Interviewer: The target is a YbaY family lipoprotein: MRSFLAPLVMIPALMAAACTTSPEPSSDTTEVRVTATYRERIMLPPGHTLTVRIEDVSRADAPSRVLAETRQPLDGRAPPYAVTLSVPNDEIDSRFEYAARAEIRDAAGALRFTTDTRHSVLTRGASNSADIVMVGVR

The starting nanobody, numbered sequentially, is: QVQLQESGGGLVQAGGSLRLSCAASGSISGIIAMGWYRQAPGKQRELVAVIEGEITYYADSVKGRFTISRDNAKNTVYLQMDSLRPEDTAVYYCNAYKFSGGYTQYWGQGTQVTVSS

This is the structural model for those sequences.
Amino acid sequence: MRSFLAPLVMIPALMAAACTTSPEPSSDTTEVRVTATYRERIMLPPGHTLTVRIEDVSRADAPSRVLAETRQPLDGRAPPYAVTLSVPNDEIDSRFEYAARAEIRDAAGALRFTTDTRHSVLTRGASNSADIVMVGVR
Amino acid sequence: QVQLQESGGGLVQAGGSLRLSCAASGSISGIIAMGWYRQAPGKQRELVAVIEGEITYYADSVKGRFTISRDNAKNTVYLQMDSLRPEDTAVYYCNAYKFSGGYTQYWGQGTQVTVSS
Repeated sequence: MRSFLAPLVMIPALMAAACTTSPEPSSDTTEVRVTATYRERIMLPPGHTLTVRIEDVSRADAPSRVLAETRQPLDGRAPPYAVTLSVPNDEIDSRFEYAARAEIRDAAGALRFTTDTRHSVLTRGASNSADIVMVGVR
Repeated sequence: QVQLQESGGGLVQAGGSLRLSCAASGSISGIIAMGWYRQAPGKQRELVAVIEGEITYYADSVKGRFTISRDNAKNTVYLQMDSLRPEDTAVYYCNAYKFSGGYTQYWGQGTQVTVSS
């Protein structure tokens, strides 16, 4: 006649699997990708430096303000040159116009290539990238 | 249209010296720099030296052994090559950079330099 042993139900430990709320990485910057080239089929001597800037160009009657800048030696590398600049988000105002610029200077600091057209970025529907064809200057 | 004429190449013993010359003619207004490149068999053409005004540039492999100079009155560039080594054996090309609404690079026909051990 009857003896049922009741099985001990082990309650699995409550798992707050949703407790892995890692802090989301904050992003204080926006990246701008710039590709700079020129049409001349030449071999640049050593000592040339590429400078790429993101500038506030909203005021035609004042010098532009530089938000981000990178400089790199070219070391005989042929174009195209790809760079990425990080712009602090607190420097970006939707009311303002921003542009990418590229230039190449020789070892003496003489300007050899420059940007002669506007390359809008960041605001007013512009992308976060620019493809710049520089012009040779003397 | 710029024409470049090299001279001064030849055969020399290791440790010896040669002097290359390159005269520019034609539409030479707007030449801003002149120099030398070289190409050894089976290798890519590489920079040797460039002169722009008073500023000179040298490949690391030739620094202290080669000297570039220019005679502006003759539109001629020179390459003094001292302490020559067998690895300096190459065709040496004169080169000019001209600006006229953009940059253009002109080349000579080349002169052979052979350094025997």

Designer: Every structure and change in binding here is predicted, not measured.

Interviewer: The first trial is G102R, in the binder's CDR3, where glycine grazes target E40. Does it make a better predicted binder?

Designer: No, a far worse one, with no reliable placement on the target. Arginine might suit an acidic neighbor, but the loop may need glycine's small size or flexibility.

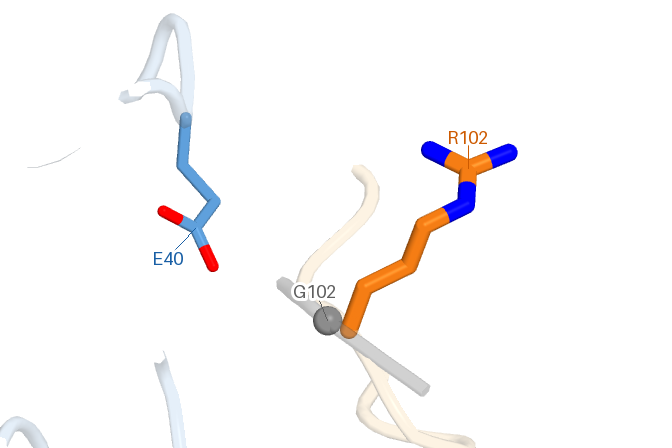
G102R near target E40, with the old side chain gray, the new one orange and target residues blue. These views use one predicted model apiece and draw its polar contacts as dashes; a bond that most other predictions lack is treated as absent in the text.

Interviewer: F99, also in CDR3, rests against target G136, V137 and R138. How would F99E change engagement?

Designer: Predicted engagement weakens sharply, leaving the pose uncertain. Even with R138 nearby, a charge probably cannot replace the ring's broad contact.

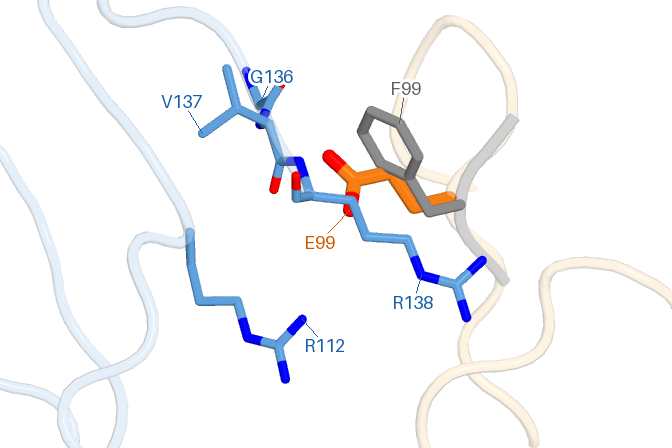
F99E with target R112, G136, V137 and R138.

Interviewer: CDR3's Y103 touches target E40, I42, R112, F113, G136 and V137, hydrogen bonding to E40, R112 and V137. Is Y103V an improvement?

Designer: No, a large predicted regression, without a dependable pose. Valine is probably too short to span that site.

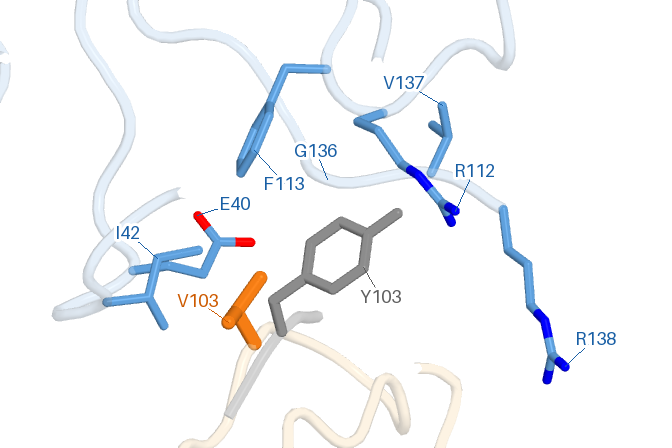
Y103V amid target E40, I42, R112, F113 and G136 to R138.

Interviewer: Y97 in CDR3 lies against target M43 and P45 and hydrogen bonds to M43's backbone. Does Y97L give better affinity than the incumbent, our best design so far?

Designer: No, much poorer predicted affinity, and no convincing complex. Leucine offers neither a flat ring nor a side-chain hydrogen bond donor, and both may matter.

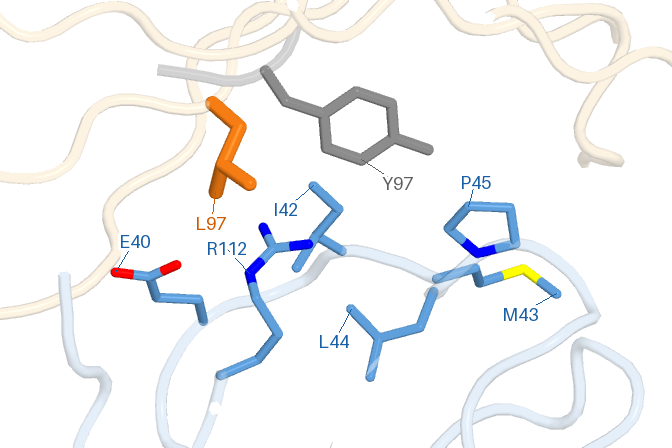
Y97L with target E40, I42 to P45 and R112.

Interviewer: Take E52A/Y103F/Q105E. CDR2's E52 forms a salt bridge with target R112 but sits near the like-charged D106. Y103 holds its many contacts, and CDR3's Q105 touches target I42 and bonds to M43's backbone. Is this a better binder?

Designer: No, it is predicted to be far worse, with no settled pose. It removes a salt bridge and a hydroxyl and puts charge beside nonpolar residues, but I cannot separate those effects.

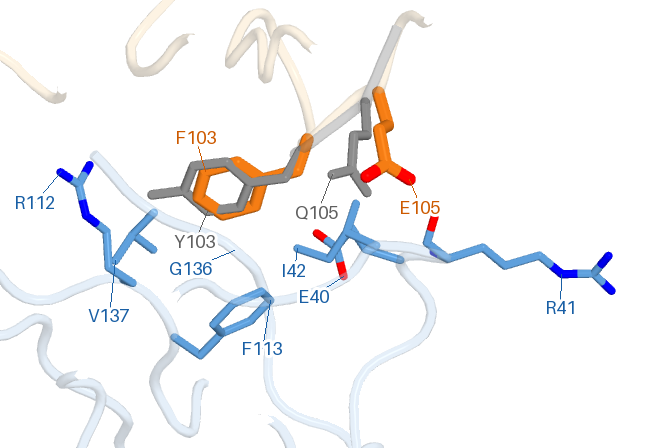
Y103F and Q105E with target E40 to I42, R112, F113, G136 and V137.

Interviewer: CDR3's T104 only brushes target I42. What does T104Y do to engagement?

Designer: It greatly weakens modelled engagement, and the placement becomes unreliable. A bulky ring may crowd the loop.

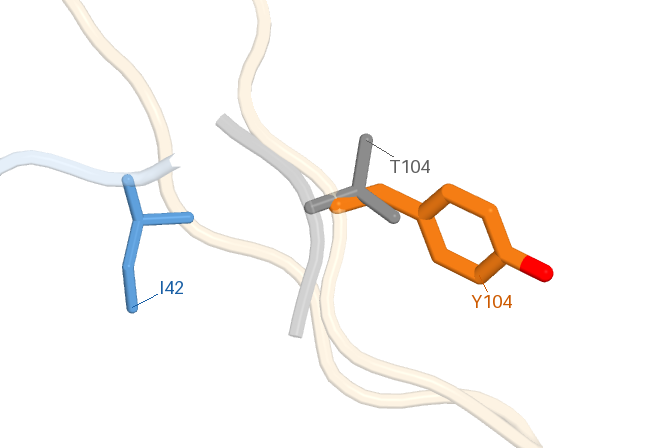
T104Y beside target I42.

Interviewer: I55M/Y97I/Y103L changes CDR2's I55, which skims target A108, plus the tyrosines against target M43 and R112. Does binding improve?

Designer: No, the prediction is a steep regression with no trustworthy pose. Losing both rings is a plausible cause, given the earlier single substitutions, though none of these three is isolated.

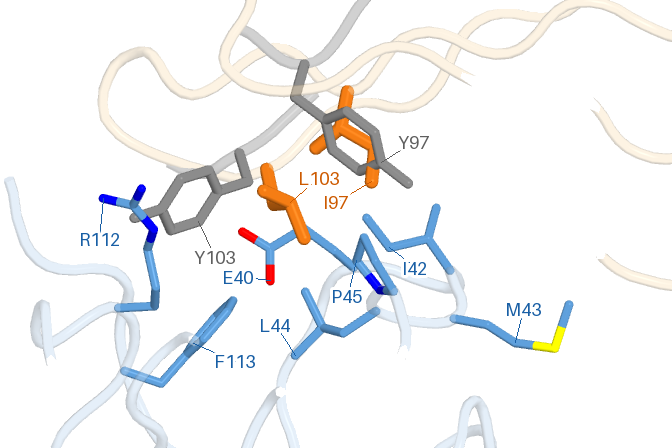
Y103L and Y97I with target E40, I42 to P45, R112 and F113.

Interviewer: CDR2's Y57 contacts target P46 and A107. Does Y57R beat the incumbent's affinity?

Designer: No, predicted affinity is poorer. Arginine keeps P46 and forms a salt bridge with target D75, but the pose shifts. Among other rearrangements, binder I32 leaves target R138 and binder Y37 leaves target M43. The new contacts apparently do not repay the losses.

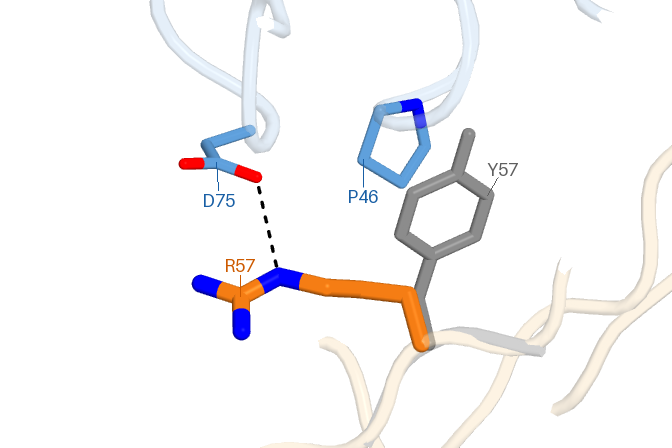
Y57R with target P46 and D75.

Interviewer: E52A/F99L/Y103F alters the binder's partner for target R112 and its two rings near target V137. Does that make a better binder?

Designer: No, a much worse one in the prediction, which finds no clear pose. Lost charge pairing, ring surface or hydrogen bonding could each contribute.

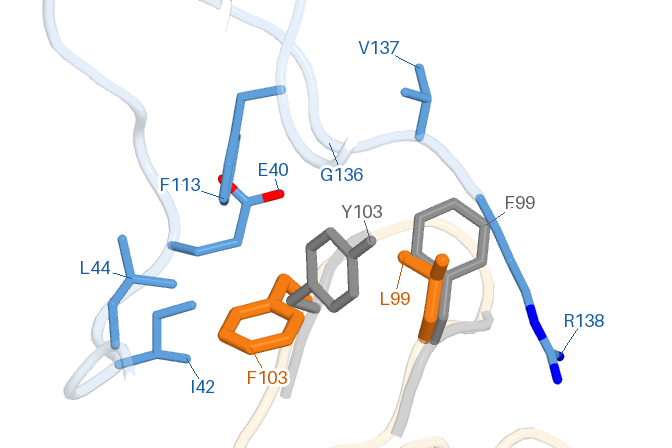
Y103F and F99L with target E40, I42, L44, F113 and G136 to R138.

Interviewer: In I32W/G102H/Y103F, CDR1's I32 starts against target R138, G102 beside target E40, and Y103 bonded to target R112. How does engagement respond?

Designer: Predicted engagement falls steeply, with the pose unresolved. Filling the glycine position or removing the hydroxyl might be responsible, but Y103F has only appeared alongside other substitutions.

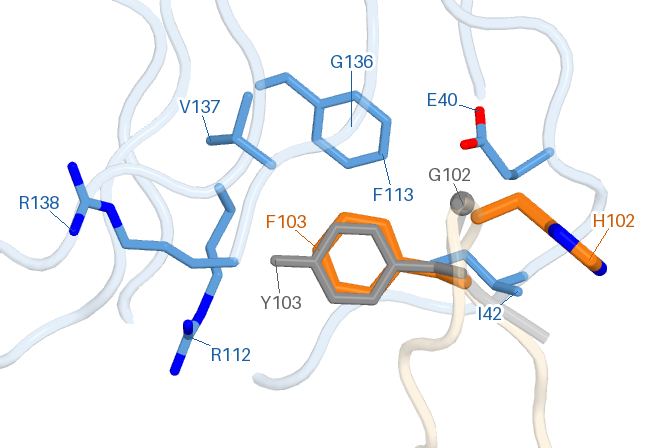
Y103F and G102H with target E40, I42, R112, F113 and G136 to R138.

Interviewer: E52D shortens the acid lying between target D106 and R112. Is that an improvement?

Designer: No, a large computed regression, without a credible pose. Aspartate may fall short of R112 while still being repelled by D106.

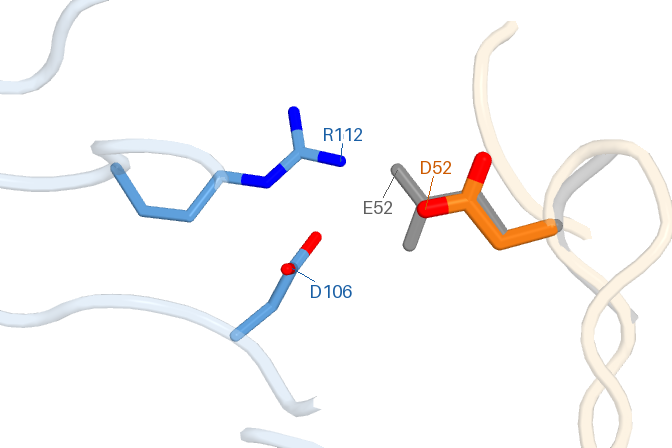
E52D with target D106 and R112.

Interviewer: Consider I32W/Y97W/Q105L. The old residues meet target R138, M43 and P45, and I42 and M43, respectively. Is affinity better than the incumbent's?

Designer: Yes, predicted affinity is better, and this becomes the incumbent. W32 now meets target P45, H48 and R112. W97 keeps the bond to M43's backbone and covers L44 and P45. L105 gives up glutamine's hydrogen bond but nestles against I42 and M43. More nonpolar surface around this target loop probably helps, though no single substitution can take the credit.

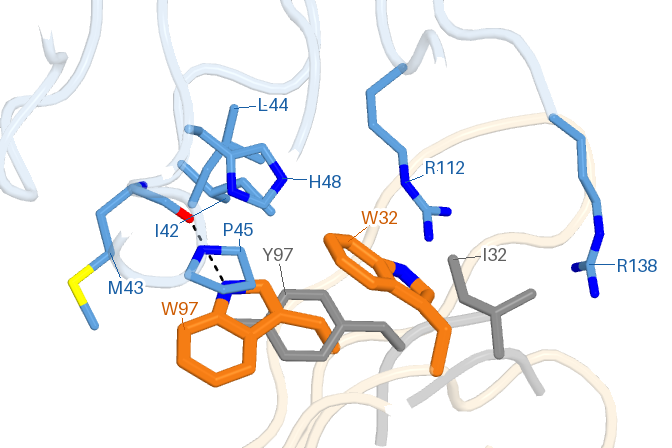
Y97W and I32W with target I42 to P45, H48, R112 and R138.

Interviewer: Binder Y57 now touches target P46, G47 and A107. Does Y57F make a better binder?

Designer: Yes, it is predicted to, and it carries forward. The contacts are unchanged, so they don't explain the gain. Perhaps this nonpolar patch suits a ring without an unpaired hydroxyl.

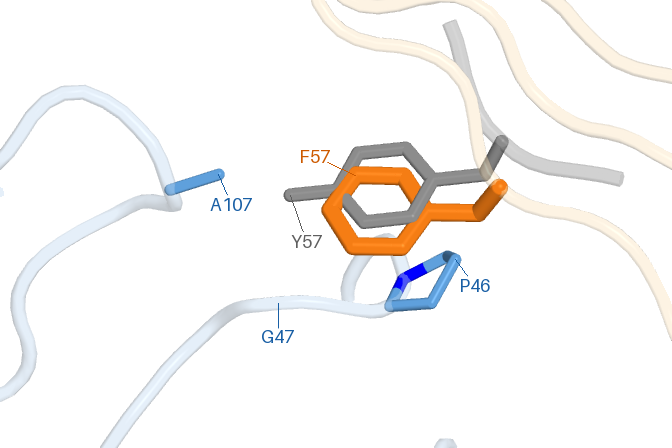
Y57F with target P46, G47 and A107.

Interviewer: Binder T104 still just grazes target I42. How would T104A change engagement?

Designer: It strengthens predicted engagement and joins the incumbent. Alanine also only grazes I42, but neighboring Y103 gains a hydrogen bond to target R112. A small residue may let the loop settle, which fits the result with tyrosine here.

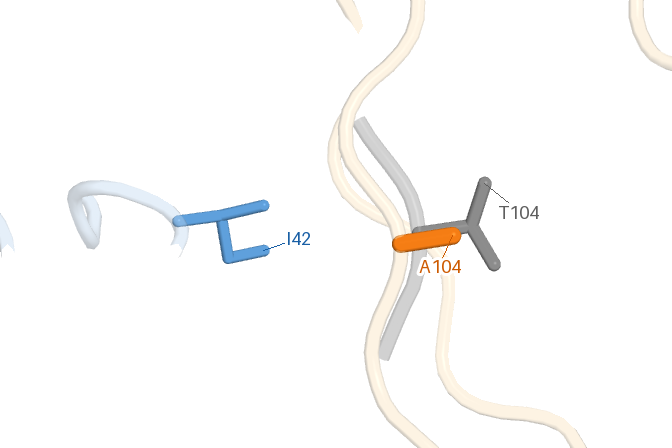
T104A beside target I42.

Interviewer: Binder Y103 now contacts target E40, R112, F113 and G136, with hydrogen bonds to E40, R112 and V137. Does Y103P improve binding?

Designer: No, it is a predicted regression. Proline touches target Y38, E40, L44 and F113, but the hydrogen bonds disappear and binder F99 moves off target V137. Having neither a hydroxyl nor a backbone NH likely costs it.

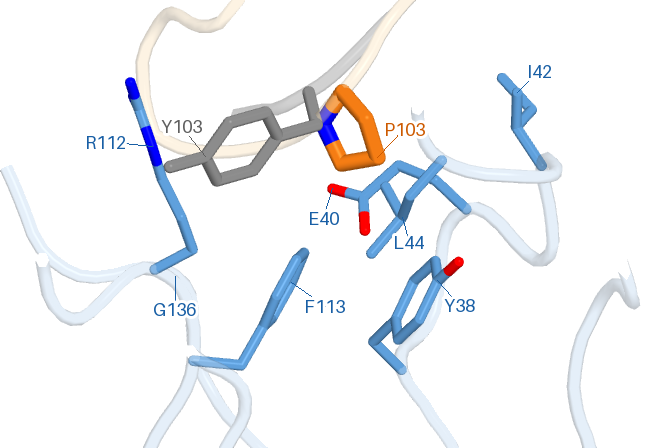
Y103P with target Y38, E40, I42, L44, R112, F113 and G136.

Interviewer: Binder E52 remains near target D106, now without its salt bridge. Does E52K give better affinity than the incumbent?

Designer: No, far poorer predicted affinity, with no reliable pose. Lysine might complement D106, but target R112 could repel it. The contacts alone don't explain why glutamate is preferred.

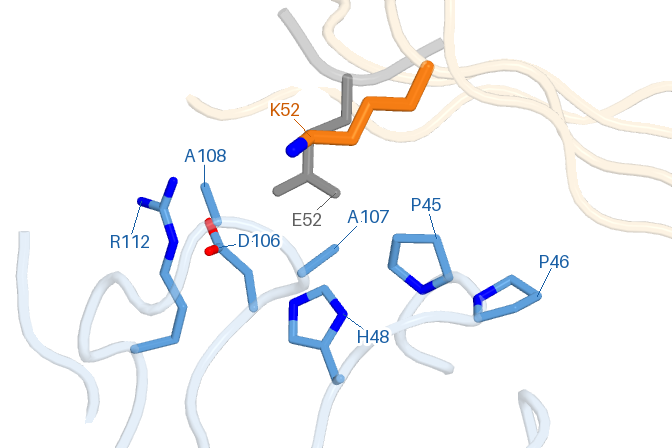
E52K with target P45, P46, H48, D106 to A108 and R112.

Interviewer: Binder F99 lies against target V137 and R138. Does F99Y make a better binder?

Designer: No, the prediction is about the same, so the incumbent stays. Tyrosine keeps both contacts, suggesting the ring matters and the hydroxyl adds little.

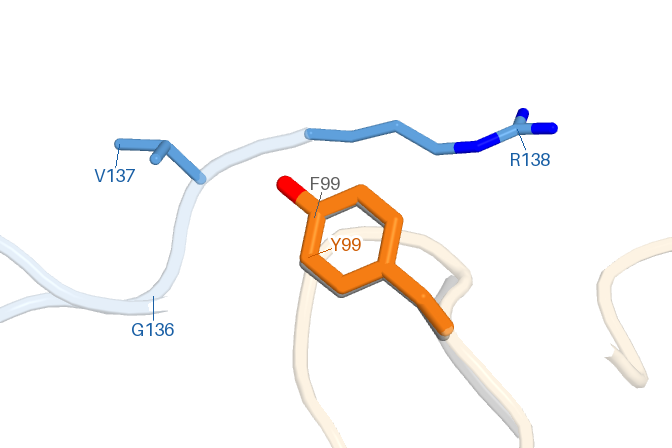
F99Y with target G136, V137 and R138.

Interviewer: Which design comes out best?

Designer: The one carrying I32W/Y57F/Y97W/T104A/Q105L, predicted to bind far better than the start, with a confidently modelled interface: QVQLQESGGGLVQAGGSLRLSCAASGSISGIWAMGWYRQAPGKQRELVAVIEGEITFYADSVKGRFTISRDNAKNTVYLQMDSLRPEDTAVYYCNAWKFSGGYALYWGQGTQVTVSS

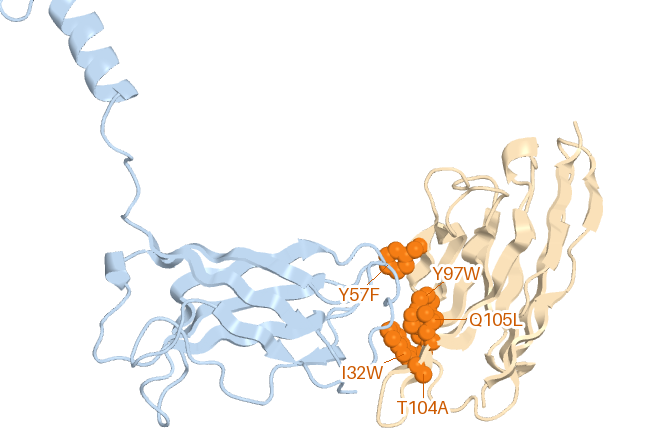
The final complex, target pale blue and binder pale orange, with substituted side chains as orange spheres.

Interviewer: What does this target want from a binder?

Designer: The predictions favor aromatic and nonpolar cover for the target's loop from I42 to G47. Binder W32, W97 and L105 supply it as a set, with W97 also bonding to M43's backbone. F57 and framework Y37, L47 and W107 add to it. At the neighboring site, they favor tyrosine at binder 103, reaching target E40, R112, F113 and V137, and phenylalanine or tyrosine at 99.

They also favor keeping the binder's glutamate at 52, glycine at 102 and a small residue at 104. Avoid trading the CDR3 rings for aliphatic side chains, or adding a charge merely because an opposite one lies nearby.